Nanobody variants against bacterial 6,7-dimethyl-8-ribityllumazine synthase

Target sequence: MARIFEGGLSGEGARFGLVVSRFNELITRPLLEGALGALRRHGVREEDVDVAWVPGAFEIPVVAQKMAESGRYNAVVALGAVIRGATPHFDYVAGEAAKGVAAAALKTGVPVIFGVLTTDTIEQAVERAGTKGGNKGWDAAVSAVEMADLMRRLSRAVEEDGHRVVEQ

Starting nanobody (VHH), numbered sequentially along the chain: QWQLVESGGGLVQAGGSLRLSCTASGFSIRNLLAGWYRQTAGNEREWVALITGDGFTRYADSVKGRFTISRDNAKNTVYLQMNSLKPEDTAVYYCATEDLLAYSPVSWGQGTPVTVSS

Predicted starting complex, target first:
């Protein structure tokens, strides 16, 4: 029978890093509030969350990678807003942020969740930075809790399997 | 001189109401994203409400159903109607605008204190 691994939604004992872009700050502050609210709702202590502000979405990957490499965090969440017409070089910024976050996660083995709004309009961005059912920051933080727990379970299983081999 | 000026703050009893106003001078708020934020000593500014140029609104969960943001572009003014006030609403309230289309920095007001007594 296949062994199934699923992350739970308890964040107790886990540490999280949040990287938040200041560009479009009136939108990214609600995204941050959503993420912090979700972490608290799932049992993460305030002292176990670090927030780093960066100028814009293009600067997210280098900071996310630095946080992930530190060994301090069980997951990192990237938060930002990239809006067509409001963000110079929209396609370049959105693409490089997404690629860089994915690369940081793969290089470090630490989940880096992409909670950056990439929208065509200001209204779409405001709509997705609202209440818990409509806040990408909230949803990203919930994913971070799940991924942190999944990675912990996978690591424990690897350690336990290695223990059995040695005992034989 | 380009500025946002908040007014309407003060001392109010729990369960009471206040209406905050934020008037821009030196620039038009027409088509700008506008919002209200609040801050207590030693903490980051907390988001309260946003309104788009077209009148689309969003609220923080802590104030939803109690606060209403609105705008009057002819008066160059943004409002926050605060009903059913609680002691935890005590803060300095800041108005802000941002021209997301012009790549310019956020404009912040000076803040207006609100105290809600129990």
């Amino acid at each position: 029978m296949a062994r199934i691994f699923e992350g739970g939604l308890s964040g107790e004992g886990a540490r999280f890093g949040l990287v938040v872009s200041r560009f479009n700050e009136l939108i990214t502050r609600p995204l941050l509030e959503g993420a912090l609210g979700a972490l608290r709702r799932h049992g993460v202590r305030e002292e176990d969350v670090d927030v780093a502000w960066v100028p814009g979405a293009f600067e997210i990957p280098v900071v996310a990678q630095k946080m992930a490499e530190s060994g301090r965090y069980n997951a990192v969440v990237a938060l930002g807003a990239v809006i067509r017409g409001a963000t110079p070089h929209f396609d370049y910024v959105a693409g490089e942020a997404a690629k860089g976050v994915a690369a940081a996660a793969l290089k470090t083995g630490v989940p880096v969740i992409f909670g950056v709004l990439t929208t065509d309009t200001i209204e779409q961005a405001v709509e997705r930075a609202g209440t818990k059912g409509g806040n990408k920051g909230w949803d990203a933080a919930v994913s971070a809790v799940e991924m942190a727990d999944l990675m912990r379970r996978l690591s424990r299983a690897v350690e336990e399997d290695g223990h059995r081999v040695v005992e034989q | 001189q380009w500025q946002l000026v908040e007014s309407g703050g003060g001392l109010v009893q729990a369960g009471g109401s206040l209406r905050l106003s934020c008037t821009a001078s030196g620039f038009s708020i027409r088509n700008l994203l506008a919002g209200w934020y609040r801050q207590t000593a030693g903490n980051e500014r907390e988001w309260v409400a946003l309104i788009t140029g077209d009148g689309f609104t969003r609220y923080a969960d802590s104030v939803k159903g109690r606060f209403t943001i609105s705008r009057d572009n002819a008066k160059n003014t943004v409002y926050l109607q605060m009903n059913s006030l609680k002691p935890e609403d005590t803060a300095v309230y800041y108005c802000a605008t941002e021209d997301l289309l012009a790549y310019s920095p956020v404009s912040w007001g000076q803040g207006t204190p609100v105290t809600v007594s129990s």

All structures and binding outcomes here are computed predictions, and none comes from an experiment.

1. Problem: In the binder's CDR3, T97 grazes target L26, and Y103 rests on target F23 and P88. How does T97H/Y103R fare against the starting design? Solution: It is predicted to fare worse, so the start remains the working design. The mutant has no reliable modelled pose, and neither substitution can be blamed alone.

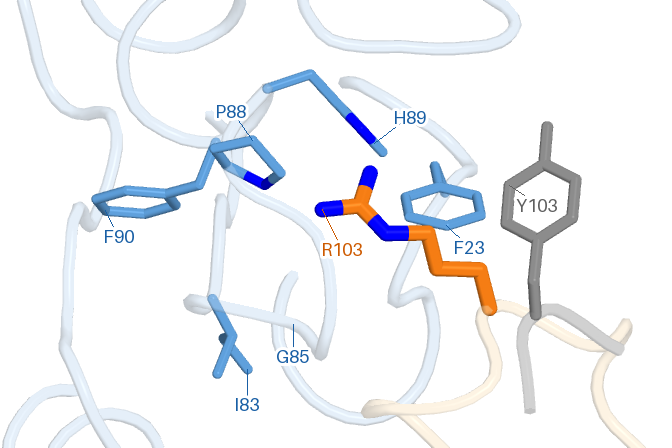
Y103R near target F23 and P88, with the old side chain gray, the new one orange and target residues blue. Throughout, dashed lines are the polar contacts of just the one model drawn; a bond that most other predictions lack is treated as absent in the text.

2. Problem: Y103G removes the CDR3 ring that lies against target F23 and P88. Would you expect it to destabilise the complex? Solution: No, predicted stability stays about the same, and the working design is unchanged. G103 only brushes target F23 and A86, while binder W108 gains contact with target R29. The tyrosine ring appears dispensable.

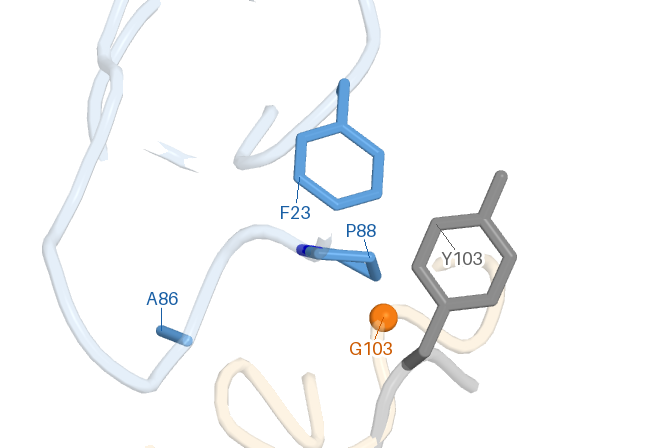
Y103G beside target F23, A86 and P88.

3. Problem: L33, in the binder's CDR1, sits against target L26 and I27. Does binding survive L33F intact? Solution: No, predicted binding weakens greatly, and L33 stays. No dependable pose emerges. Phenylalanine is hydrophobic too, but its rigid ring may be too large for the space beside this target helix.

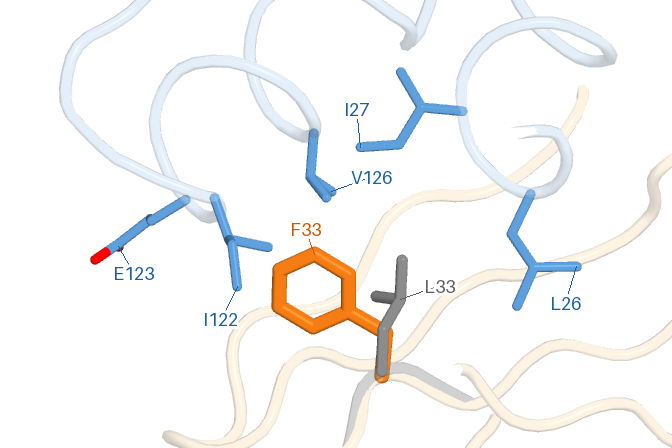
L33F laid onto the working design's pose, near target L26, I27 and V126.

4. Problem: L33Y puts tyrosine in place of the same leucine next to target L26 and I27. Is this mutant a weaker or stronger partner? Solution: Far weaker, by prediction, and it is set aside. It cannot be placed with confidence. Both aromatic replacements do badly, which suggests that ring bulk matters more than the hydroxyl.

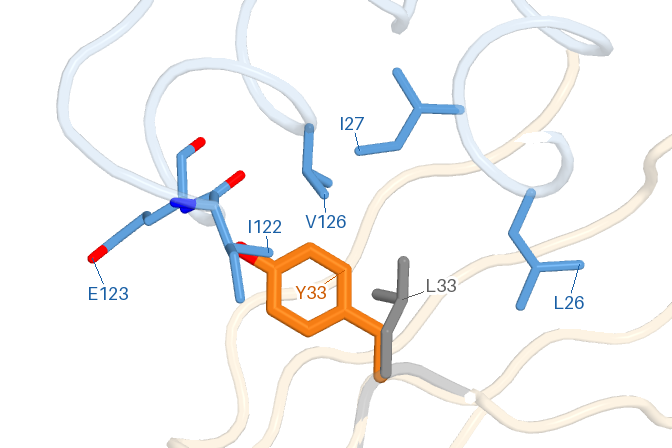
L33Y laid onto the working design's pose, near target L26, I27 and V126.

5. Problem: The binder's CDR3 residue P105 makes no consistent contact with the target. What is the expected outcome of P105R? Solution: Sharply diminished binding is expected, so P105 stays. There is no trustworthy pose, and contacts do not explain the loss. Proline restricts the backbone and may hold CDR3 in a useful shape.

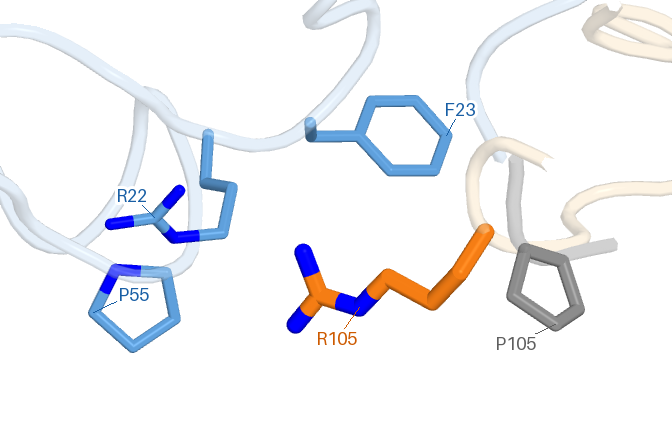
P105R with target R22, F23 and P55.

6. Problem: L100, in the binder's CDR3, leans on target N24 and I122. How does L100F compare with the working design? Solution: It fares worse in the prediction and is dropped. Its placement is uncertain, so a poor fit of the flat phenyl ring between these residues is only a possibility.

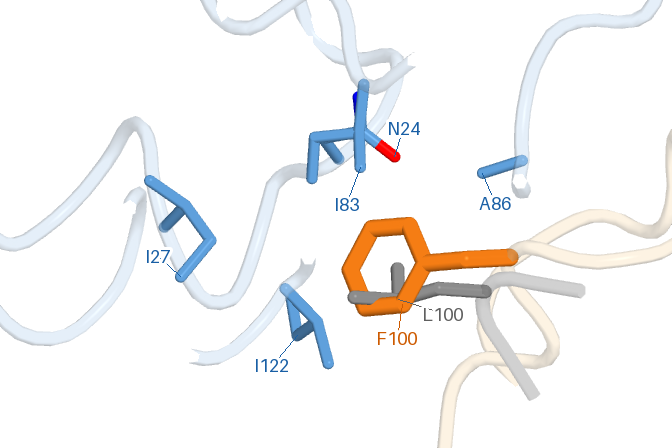
L100F among target N24, I83 and I122.

7. Problem: In CDR3, T97 skims target L26, while binder E98 contacts target N24 and L26 and hydrogen-bonds to the L26 backbone. Would you expect T97I/E98S to destabilise the complex? Solution: Yes, the modelled complex is likely destabilised, and both original residues stay. No pose is well defined. Serine may be too short to reach the target backbone, but the two substitutions cannot be judged separately.

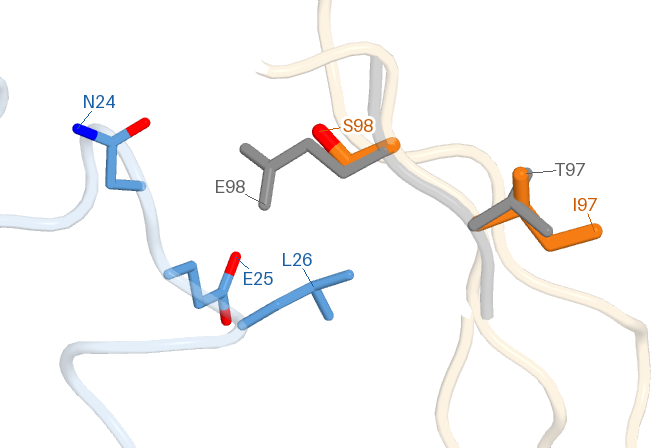
T97I/E98S beside target N24, E25 and L26.

8. Problem: A96, at the base of the binder's CDR3, touches target L26. Does binding survive A96F intact? Solution: No, computed binding falls steeply, and A96 is retained. The mutant has no convincing pose. Target L26 is already ringed by binder side chains, so there is probably room for a methyl group here but not for a ring.

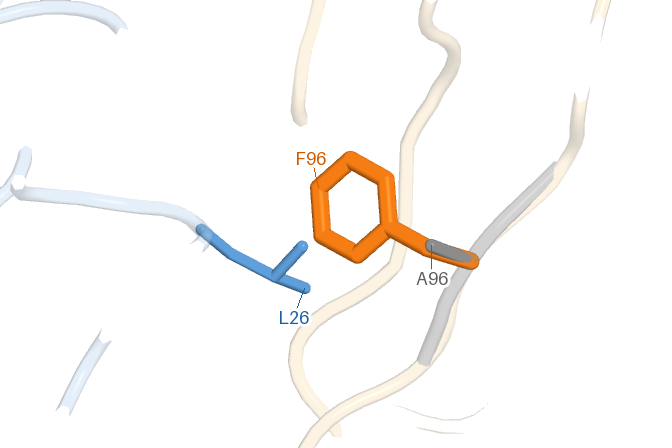
A96F laid onto the working design's pose, next to target L26.

9. Problem: F56, in the binder's CDR2, lies along target helix residues E123, V126 and E127. Is the F56W mutant a weaker or stronger partner? Solution: Weaker, the prediction suggests, so F56 stays. No reliable pose shows why, though the larger indole may sit less neatly on the helix.

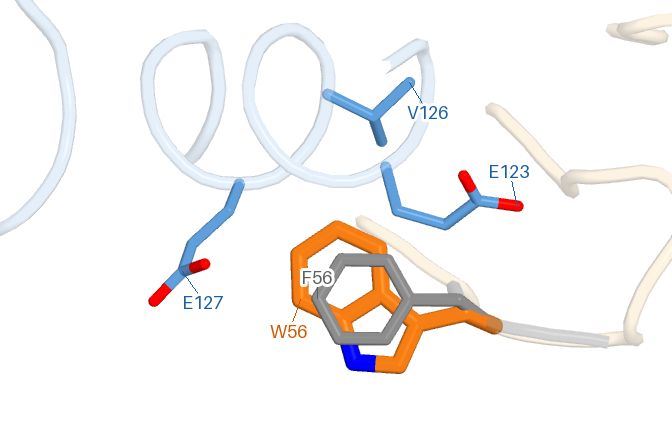
F56W against target E123, V126 and E127.

10. Problem: D54, in the binder's CDR2, lies near target E123, which is also acidic. What is the expected outcome of D54K? Solution: Improved binding is expected, and this mutant becomes the working design. K54 settles against target E123. Binder T52 now touches and hydrogen-bonds to that glutamate, and binder K64 hydrogen-bonds to target T131. Exchanging repulsion for a complementary charge probably lets CDR2 sit more closely on the helix.

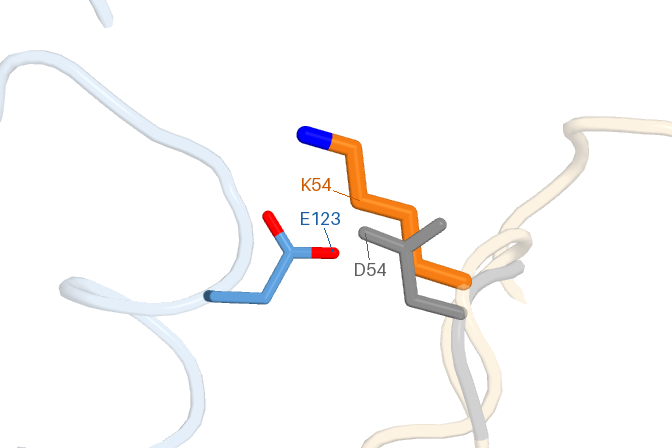
D54K next to target E123.

11. Problem: K54G removes the CDR2 side chain that now rests on target E123. How does it fare against the working design? Solution: It is predicted to fare worse, so K54 stays. G54 hardly reaches E123, and the bond from binder K64 to target T131 disappears. Lysine therefore seems to offer more than the absence of a negative charge, although glycine's flexibility could also be a cost.

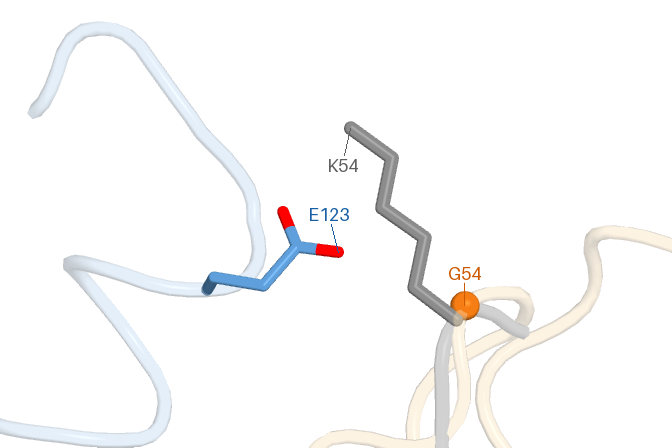
K54G next to target E123.

12. Problem: In the working design, CDR3 residue L100 contacts target N24, I27, I83 and I122. Would you expect L100W to destabilise the complex? Solution: No, computed stability is about the same, and L100 is kept. W100 meets target I83, A86 and I122. Binder L33 and T52 gain contact with target I122, and binder W108 with target R29. However, binder L50, K64 and L101 lose their respective links to target L26, T131 and I122. Gains and losses may cancel, and size alone evidently cannot explain the L100F result.

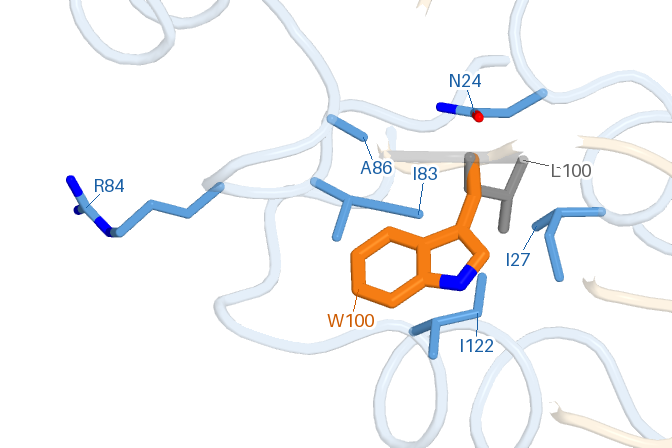
L100W among target N24, I27, I83, A86 and I122.

13. Problem: With K54 in place, the binder's Y103 rests on target F23. Does binding survive Y103G in this setting? Solution: Yes, and predicted binding improves, so G103 joins the working design. As before, glycine only brushes target F23 and A86, and binder W108 reaches target R29. Losing the ring may let CDR3 settle, but the contacts do not explain why the same substitution is neutral in the starting design.

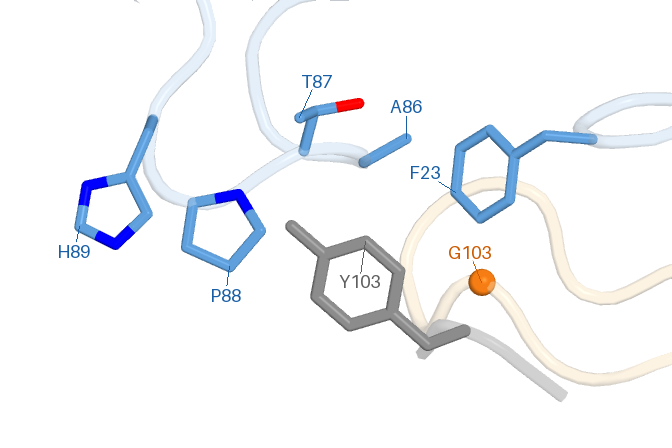
Y103G near target F23, A86 and P88.

14. Problem: L100I changes the branching of the CDR3 side chain that touches target N24 and I122. Is this mutant a weaker or stronger partner? Solution: Stronger, by prediction, and I100 is carried forward. It touches the same target residues, so the contacts offer no clear reason. Branching nearer the backbone may refine the fit or steady the loop.

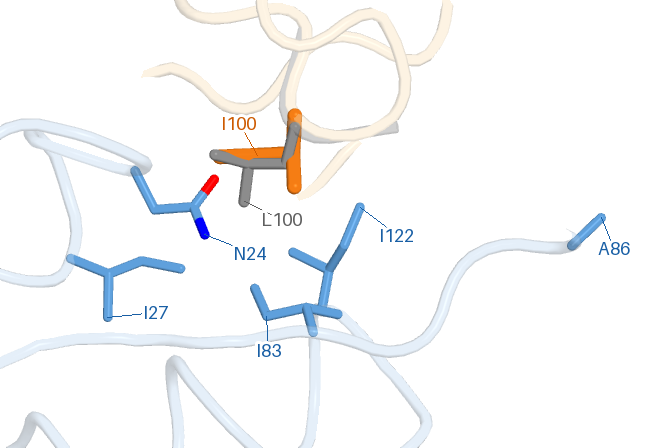
L100I with target N24, I83 and I122.

15. Problem: L50 in CDR2 contacts target L26 and V126, and V106 in CDR3 contacts target E25 and L26. What is the expected outcome of L50F/V106A? Solution: Binding is expected to be about unchanged, and the pair is not adopted. F50 adds target I27 and P30 to the leucine's partners, while A106 keeps only L26. Binder L33 gains target V126, and binder W108 gains target E25. The substitutions could each be neutral, or they could offset one another.

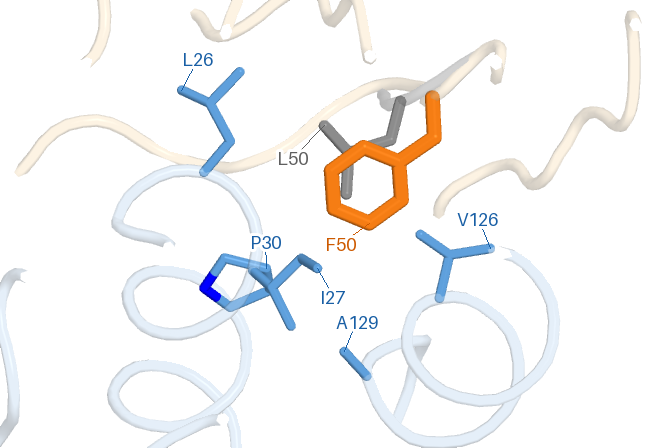
L50F among target L26, I27, P30 and V126.

16. Problem: F56H replaces the CDR2 ring that spans target E123, V126 and E127. How does it compare with the working design? Solution: It is computed to fare worse, and F56 remains. H56 keeps only E123, although binder D61 gains a hydrogen bond to target T131. The smaller, more polar ring probably gives up useful hydrophobic contact with V126. Together with F56W, this suggests that phenylalanine suits the site in both size and character.

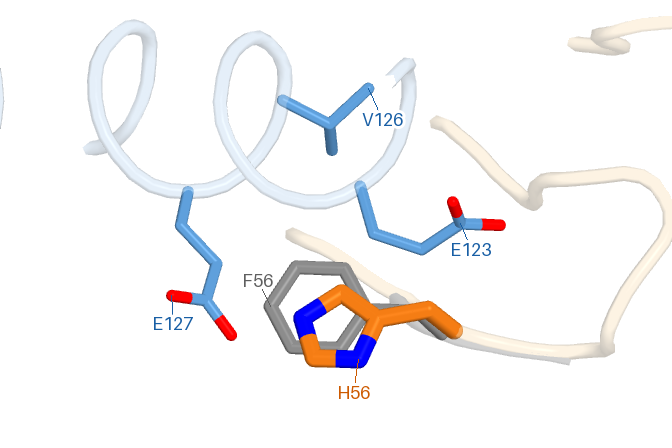
F56H against target E123, V126 and E127.

17. Problem: L50F, now on its own, enlarges the CDR2 residue touching target L26 and V126. Would you expect it to destabilise the complex? Solution: Yes, the complex is predicted to be less stable, so L50 stays. F50 adds target P30, and binder R58 hydrogen-bonds to the backbone of target E127. Meanwhile binder Y37 loses target R29, and binder K54 loses target E123. The ring may nudge its neighbours out of place, and V106A seems to compensate in the double mutant.

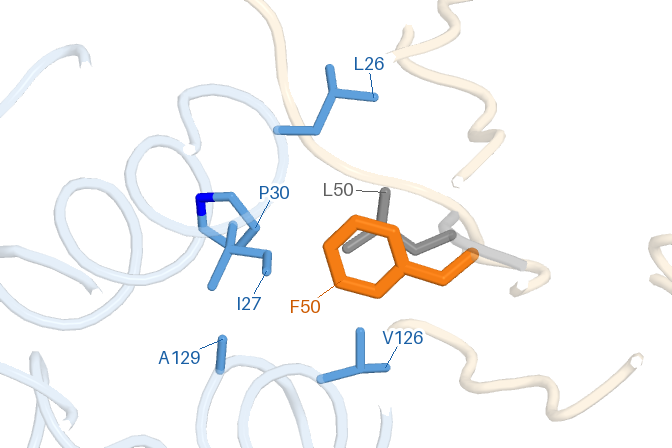
L50F near target L26, P30 and V126.

18. Problem: R58 in CDR2 lies against target V126 and E127, and V106 in CDR3 against target E25 and L26. Does binding survive R58E/V106A intact? Solution: Yes, and modelled binding improves, so both enter the working design. E58 keeps the arginine's partners and adds target G130. A106 retains target L26, while binder W108 picks up target E25, perhaps because alanine leaves it room. Simple charge pairing does not explain a glutamate doing well beside target E127. The L50F comparison hints that V106A helps, but neither substitution is isolated here.

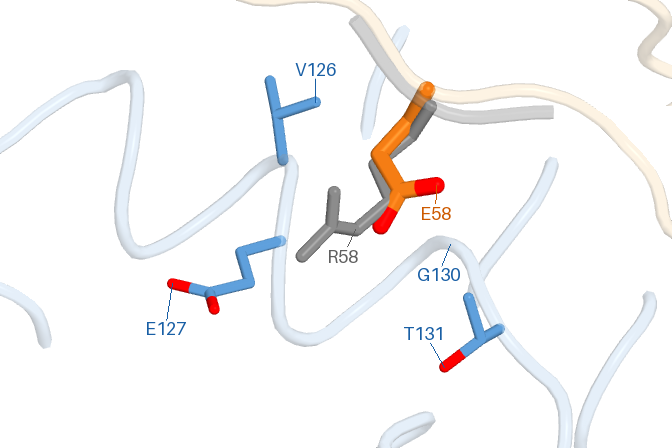
R58E with target V126, E127, G130 and T131.

The best design of the series carries D54K/R58E/L100I/Y103G/V106A. It has a confidently modelled interface and is predicted to bind far better than the start.

Final sequence: QWQLVESGGGLVQAGGSLRLSCTASGFSIRNLLAGWYRQTAGNEREWVALITGKGFTEYADSVKGRFTISRDNAKNTVYLQMNSLKPEDTAVYYCATEDILAGSPASWGQGTPVTVSS

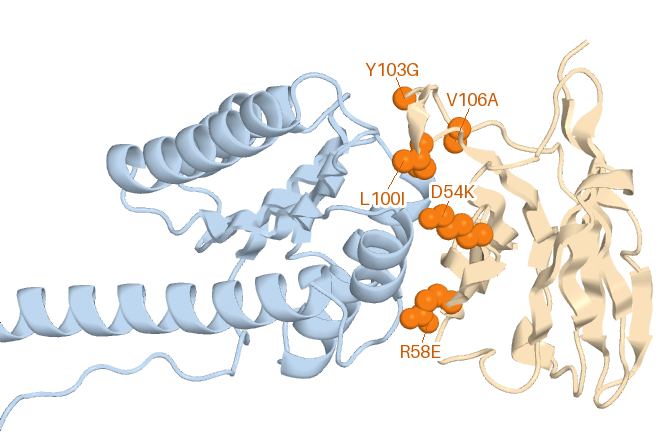
The whole final complex, with the target pale blue, the binder pale orange and side chains that differ from the start as orange spheres.

The predictions favor a binder that encloses target L26 without crowding it. Binder L33, Y37, L50, A96, E98, A106 and W108 surround this residue. Y37 hydrogen-bonds to its backbone, and E98 to the backbone of target N24, E25 and L26. Leucine suits binder positions 33 and 50, and alanine suits 96. Nearby, the framework residue W47 covers target P30 and G130.

Along the target helix from I122 to G130, the predictions favor isoleucine at binder position 100, beside L101, against target I122. They also favor lysine at 54 and the T52 hydroxyl facing target E123, and phenylalanine at 56 across target V126. Binder E58 and A106 are favored as a pair, and position 103 needs no side chain.

The changes to avoid, by these predictions, are aromatic rings at binder positions 33 and 96, phenylalanine at 100 or on its own at 50, aspartate or glycine at 54, and tryptophan or histidine at 56. Binder T97 and E98 are safest left alone, though that evidence comes only from double mutants. P105 is worth keeping even without a steady target contact.